Side-chain swaps in a minibinder against an Escherichia coli HAMP domain-containing protein

The target is a HAMP domain-containing protein from Escherichia coli.

Target sequence: SVVAPFCASTTRIFNHYFIRSRLVKRFTLLNQAVVQIGLGGTETTIPVYGNDELGRIAGLLRHTLGQLNVQKQQLEQEITDRKVIEADLRATQDELIQTAKLAVVGQTMTTLAHEINQPLNAL

Starting binder: SALKIFKEGIKEINEEAKQDNKQIRELLRSSSHDDDDAEEILRLANQQQKQIILKLAALIAKVQAKMS

Predicted structure:
């Protein structure tokens, strides 16, 4: 009599707590994975699987986070490549400037030599 | 259902990420090509990605509330 209603009530409370605990745990794992990626985690996994609705949500989340990571890597590579090109361009410009300076010096020396030699030739 | 809410939220977040990526590509195309410009563009891209991640976390919290 009293034992039977008590056992049924205890079983209902335990099942409800167990179901809520499992659901909360799976959502906590999803949220932790998202937060970890926002903190710059390089290898973050989403350890939530299954064919239930939450497992499908985890799959979609995993796909979206993967796409964001690929886009970030591509941007970082484009910026790195651009820095290399800029450095090469500046080195080439510096070489052209130095070459122009040497050409000016050479033209000046030729002109000066000619002006010096003209007085010597007149004598 | 929670899946429907998540799918609609993911669609909106993906569209925002697409617009963010478009903005970054335009800045790279149009910018002067010194190191300061590249660092500022990277800072903007990182800030935008952080906002996307925060929206994903908020979406997960919204879905959790619907499922409880």
């Amino acid at each position: 009599s009293v034992v039977a209603p008590f056992c049924a009530s205890t079983t209902r409370i335990f099942n409800h707590y167990f179901i809520r605990s499992r659901l909360v745990k799976r959502f906590t794992l999803l949220n932790q994975a998202v937060v970890q990626i926002g903190l710059g985690g390089t290898e973050t996994t989403i350890p939530v699987y299954g064919n239930d609705e939450l497992g499908r949500i985890a799959g979609l989340l995993r796909h979206t986070l993967g796409q964001l990571n690929v886009q970030k890597q591509q941007l970082e590579q484009e910026i790195t490549d651009r820095k290399v090109i800029e450095a090469d361009l500046r080195a080439t410009q510096d070489e052209l400037i130095q070459t122009a300076k040497l050409a000016v010096v050479g033209q000046t020396m030729t002109t000066l030599a000619h002006e010096i030699n003209q007085p010597l030739n007149a004598l | 259902s929670a899946l429907k809410i998540f799918k609609e939220g993911i669609k909106e977040i993906n569209e925002e990420a697409k617009q963010d990526n478009k903005q970054i590509r335009e800045l790279l195309r149009s910018s002067s090509h010194d190191d300061d410009d590249a660092e500022e563009i990277l800072r903007l891209a990182n800030q935008q990605q952080k906002q996307i991640i925060l929206k994903l976390a908020a979406l997960i919290a919204k879905v959790q509330a619907k499922m409880s």

None of these binders has been made or assayed, so all structures and outcomes are computed predictions.

Round 1. Should Q64M, in the binder's second helix, be adopted?

Result: Not on this design; predicted binding falls sharply. Binder Gln64 rests against target Phe27, whereas the methionine variant has no reliable bound arrangement, leaving no contacts to explain the drop. The starting design remains the current lead.

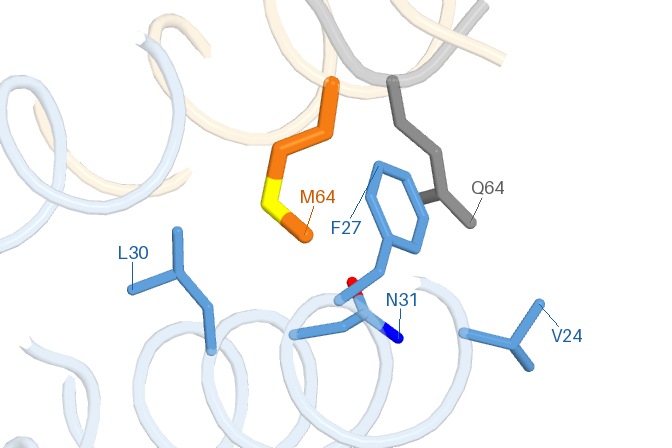
Q64M with the old side chain in gray, the new in orange, and target Val24, Phe27, Leu30 and Asn31 in blue. Throughout, dashed lines are the polar contacts of just the one model drawn; the text goes by what most predictions agree on, which may be fewer bonds.

Round 2. V63D, one position earlier, would impair recognition of the target. True?

Result: True; predicted recognition is badly impaired, and the swap is dropped. Binder Val63 lies against target Phe27, and the aspartate variant cannot be placed with confidence. Burying a charge beside that aromatic ring is probably costly.

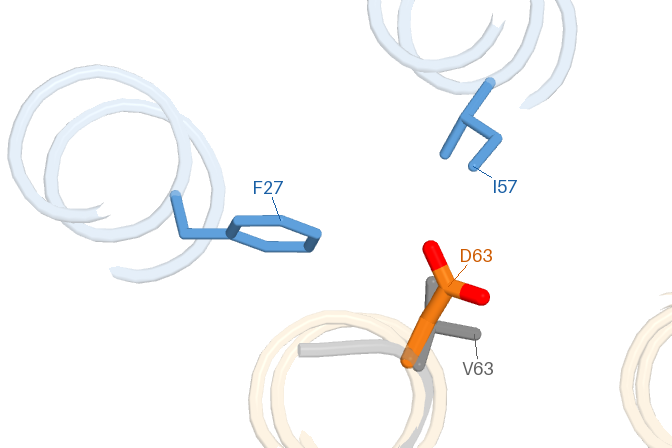
V63D overlaid on the earlier design's pose, near target Phe27 and Ile57.

Round 3. Which direction does binding move with V63L?

Result: Nowhere; predicted binding stays about flat. Leucine preserves the nonpolar contact with target Phe27, although binder Ile53 loses target Val34 and binder Ile60 loses target Leu61. Valine stays.

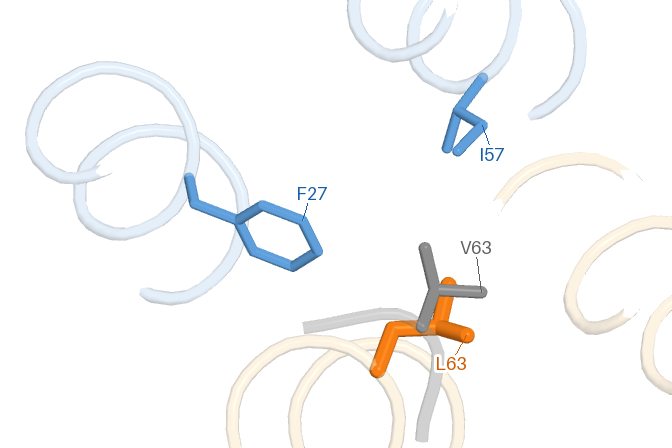
V63L beside target Phe27 and Ile57.

Round 4. How does V63A alter the way the binder recognises the target?

Result: Modelled recognition is essentially unchanged, so valine stays. Alanine only grazes target Phe27 and Ile57, suggesting that valine's closer fit is dispensable. Elsewhere, binder Leu28 gains contact with target Glu78 and Ile79, while some hydrogen bonds to target Arg82 and a salt bridge to target Lys83 disappear.

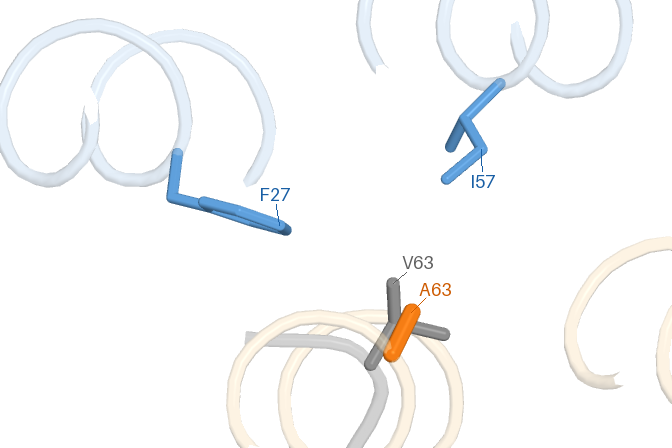
V63A beside target Phe27 and Ile57.

Round 5. Should I60E, in the second helix, be carried forward?

Result: No; it is predicted to undermine binding severely. Binder Ile60 nestles among target Phe27, Leu30, Val34 and Leu61, and glutamate yields no convincing complex. This greasy patch probably cannot compensate a carboxylate for leaving water.

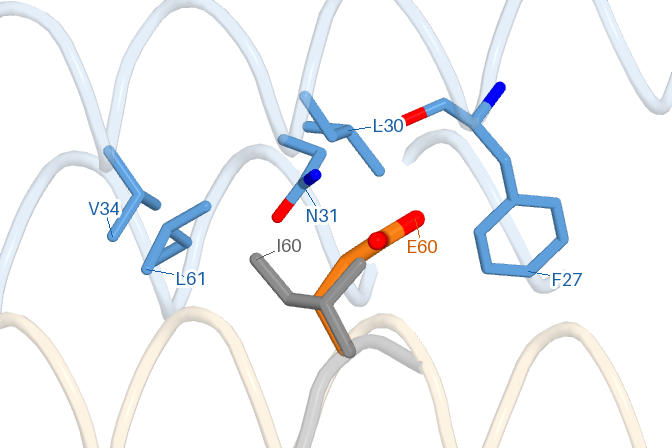
I60E overlaid on the earlier design's pose, among target Phe27, Leu30, Val34 and Leu61.

Round 6. Q64D would impair recognition. True?

Result: True; predicted recognition is far worse, and glutamine stays. Binder Gln64 touches target Phe27, but the variant finds no dependable placement. A shorter, charged side chain may suit that ring poorly.

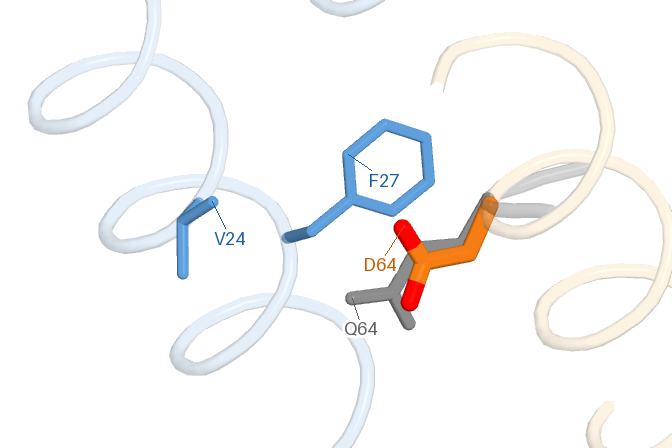
Q64D near target Val24 and Phe27.

Round 7. Which way does binding move with L28M, in the first helix?

Result: Upward, by prediction, and this becomes the current lead. Methionine keeps leucine's backbone hydrogen bond with target Arg82 and adds packing against target Glu78, Ile79 and Arg82. Its longer, flexible chain plausibly fits the isoleucine and the carbon stems of the charged residues. Binder Arg25 and Ile41 also reach target Leu75 and Ile79, respectively, and binder His33 gains a hydrogen bond to target Glu86.

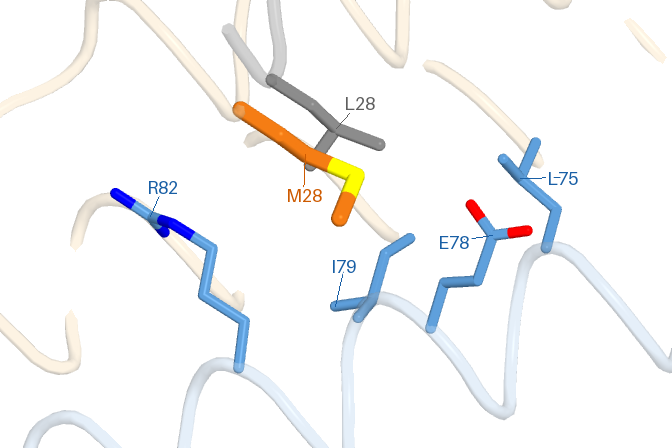
L28M among target Leu75, Glu78, Ile79 and Arg82.

Round 8. How does S68Q, at the binder's C-terminus, alter recognition?

Result: Predicted recognition is much the same, and serine stays. Binder Ser68 has no lasting contact, and glutamine merely brushes target Leu23 and Val24, apparently too lightly to matter.

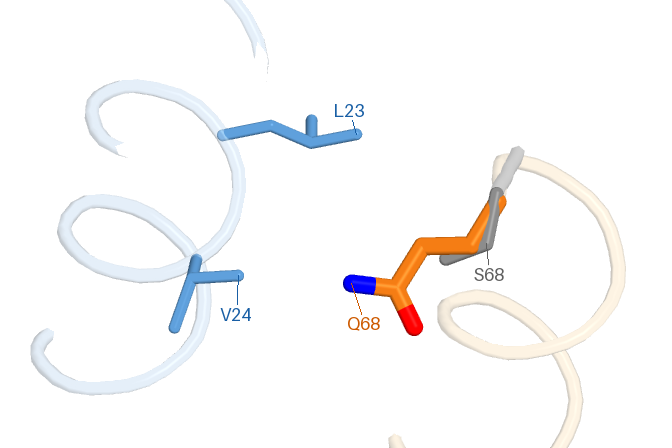
S68Q near target Leu23 and Val24.

Round 9. Should H33S, in the loop between the helices, be adopted?

Result: Optional; computed binding seems unaffected, and histidine stays. Binder His33 leans on and hydrogen-bonds to target Glu86, and has a backbone hydrogen bond with target Arg90. Serine sustains none of this, so these polar contacts may contribute little, perhaps because water can replace them.

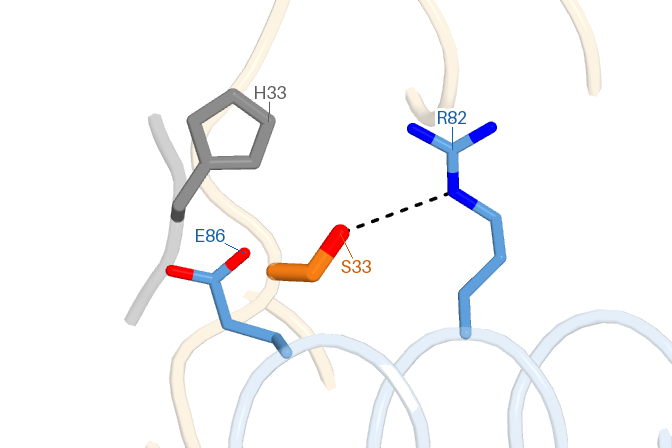
H33S near target Arg82 and Glu86.

Round 10. D35Y, early in the second helix, would impair recognition. True?

Result: Not true; predicted recognition holds steady. Aspartate and tyrosine both sit against target Lys83, suggesting that neither the negative charge nor the ring has an advantage. Aspartate stays.

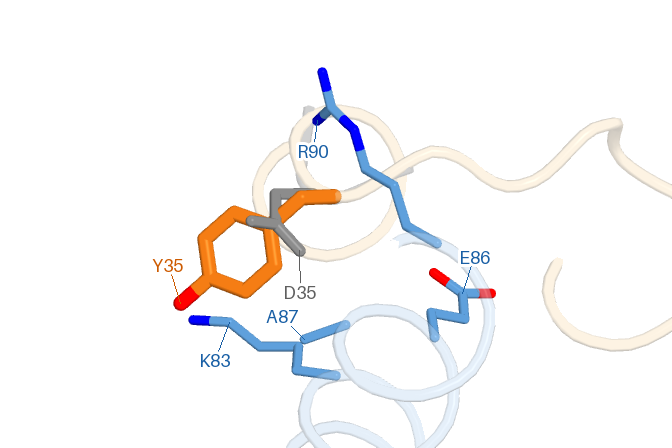
D35Y near target Lys83, Glu86, Ala87 and Arg90.

Round 11. Which direction does binding move with the loop swap S32K?

Result: Nowhere much, in the prediction. Binder Ser32 only skims target Arg82 and Glu86, and lysine finds no lasting partner despite its positive charge. Serine stays.

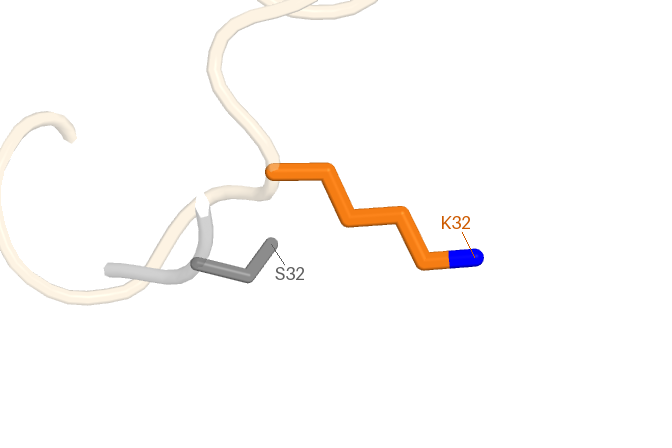
S32K, with no target residue close enough to be drawn.

Round 12. How does D34T, in the same loop, alter recognition?

Result: Computed recognition hardly changes, and aspartate stays. Binder Asp34 makes only glancing contact with target Arg90, so little seems lost when threonine fails to engage the target.

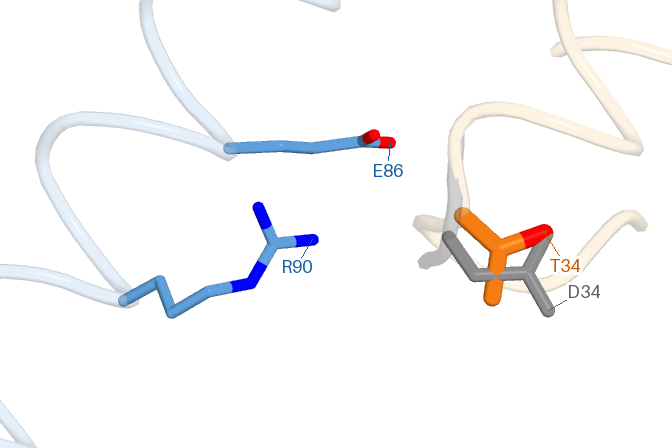
D34T near target Glu86 and Arg90.

Round 13. Should I24T, in the first helix, be carried forward?

Result: Optional; predicted binding is about level, and isoleucine stays. The smaller, more polar threonine still meets target Leu75, its methyl group perhaps preserving enough of isoleucine's contact.

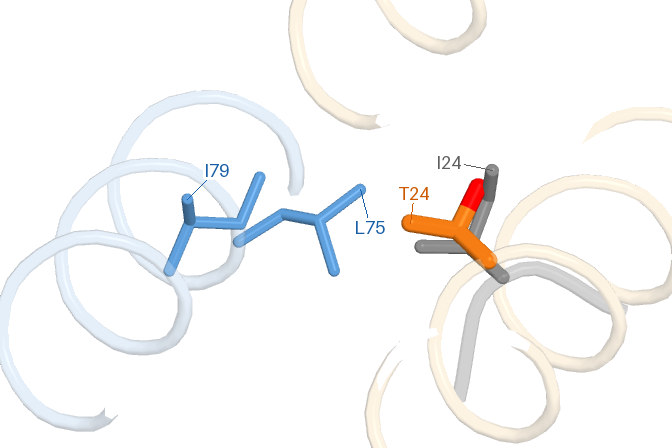
I24T beside target Leu75 and Ile79.

Round 14. Q64M, now on the lead carrying Met28, would impair recognition. True?

Result: Not true; predicted recognition improves, making this the current lead. Where glutamine meets only target Phe27, methionine spans target Phe27, Leu30 and Asn31, plausibly covering this largely nonpolar patch better. Nearby packing shifts: binder Met67 gains target Ile57, while binder Ile60 loses target Phe27. The same swap fares far worse in round 1, and only L28M distinguishes the two variants. Met28 may steady the complex from a distance, though the contacts do not establish how.

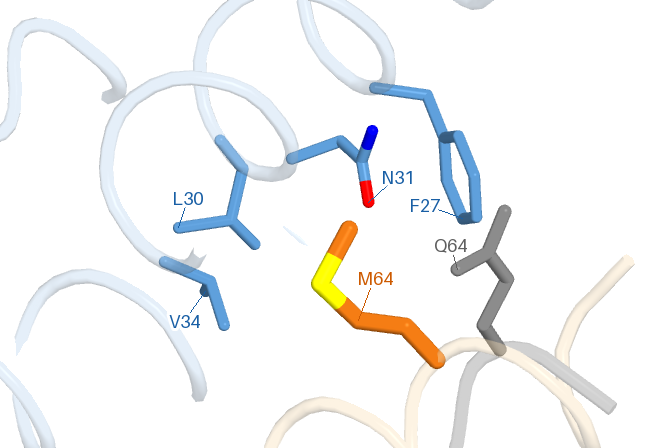
Q64M among target Phe27, Leu30, Asn31 and Val34.

Round 15. Which way does binding move with D34N?

Result: It is predicted to stay roughly flat. In this lead, binder Asp34 has no persistent contact, and neutral asparagine just grazes target Arg90, so the charge appears unimportant. Aspartate stays.

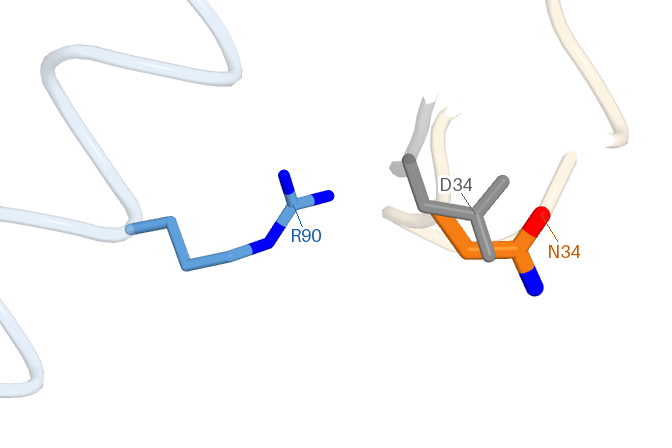
D34N near target Arg90.

Round 16. How does M64T alter recognition?

Result: Predicted recognition worsens greatly, and methionine stays. Binder Met64 covers target Phe27, Leu30 and Asn31, whereas threonine gives no trustworthy complex. It is probably too short for that patch, and its branching near the backbone is less suited to a helix.

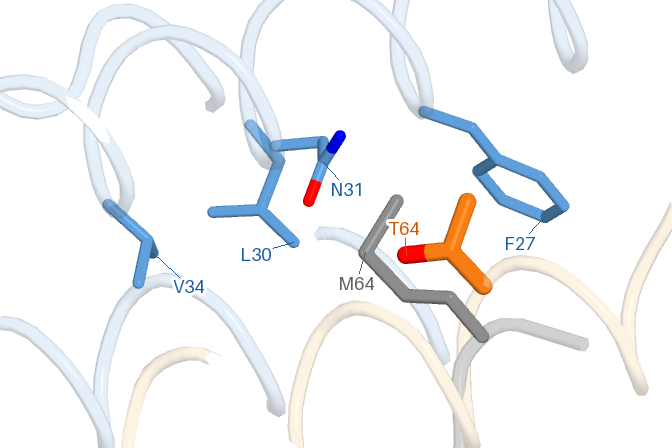
M64T among target Phe27, Leu30, Asn31 and Val34.

The best design overall carries L28M and Q64M. Its interface is modelled with confidence, and it is predicted to bind far better than the start.

Final binder: SALKIFKEGIKEINEEAKQDNKQIRELMRSSSHDDDDAEEILRLANQQQKQIILKLAALIAKVMAKMS

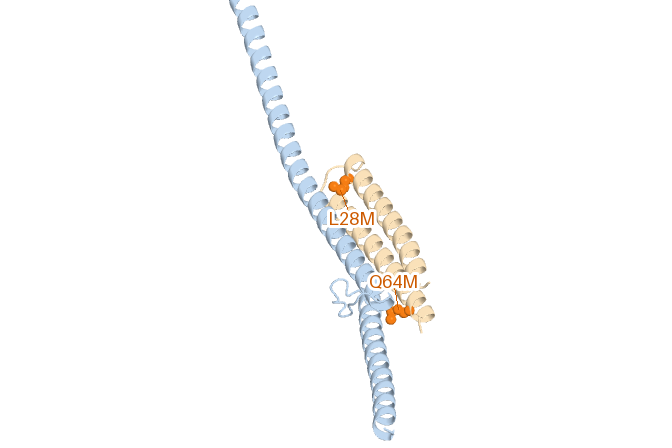
The final complex, with the target pale blue, the binder pale orange and the L28M and Q64M side chains as orange spheres.

The predictions favor a binder that lays nonpolar side chains along this target's helices. Binder Leu3, Phe6, Ile10, Ile52 and Leu56 cover the target stretch from Glu53 to Leu68, while binder Ile41 and Leu42 meet target Ile79, although no swap probes these positions. The gains come from long, flexible methionines: at binder position 28, against target Glu78, Ile79 and Arg82, and at position 64, against target Phe27, Leu30 and Asn31. The latter helps only with Met28 present.

The predictions also favor keeping isoleucine at binder position 60 and a nonpolar residue at 63, where alanine, valine and leucine fare alike. The swaps tried at binder positions 24, 32 to 35 and 68 make little difference. The changes to avoid are acidic side chains at binder positions 60, 63 and 64, around target Phe27, and shortening binder Met64 to threonine.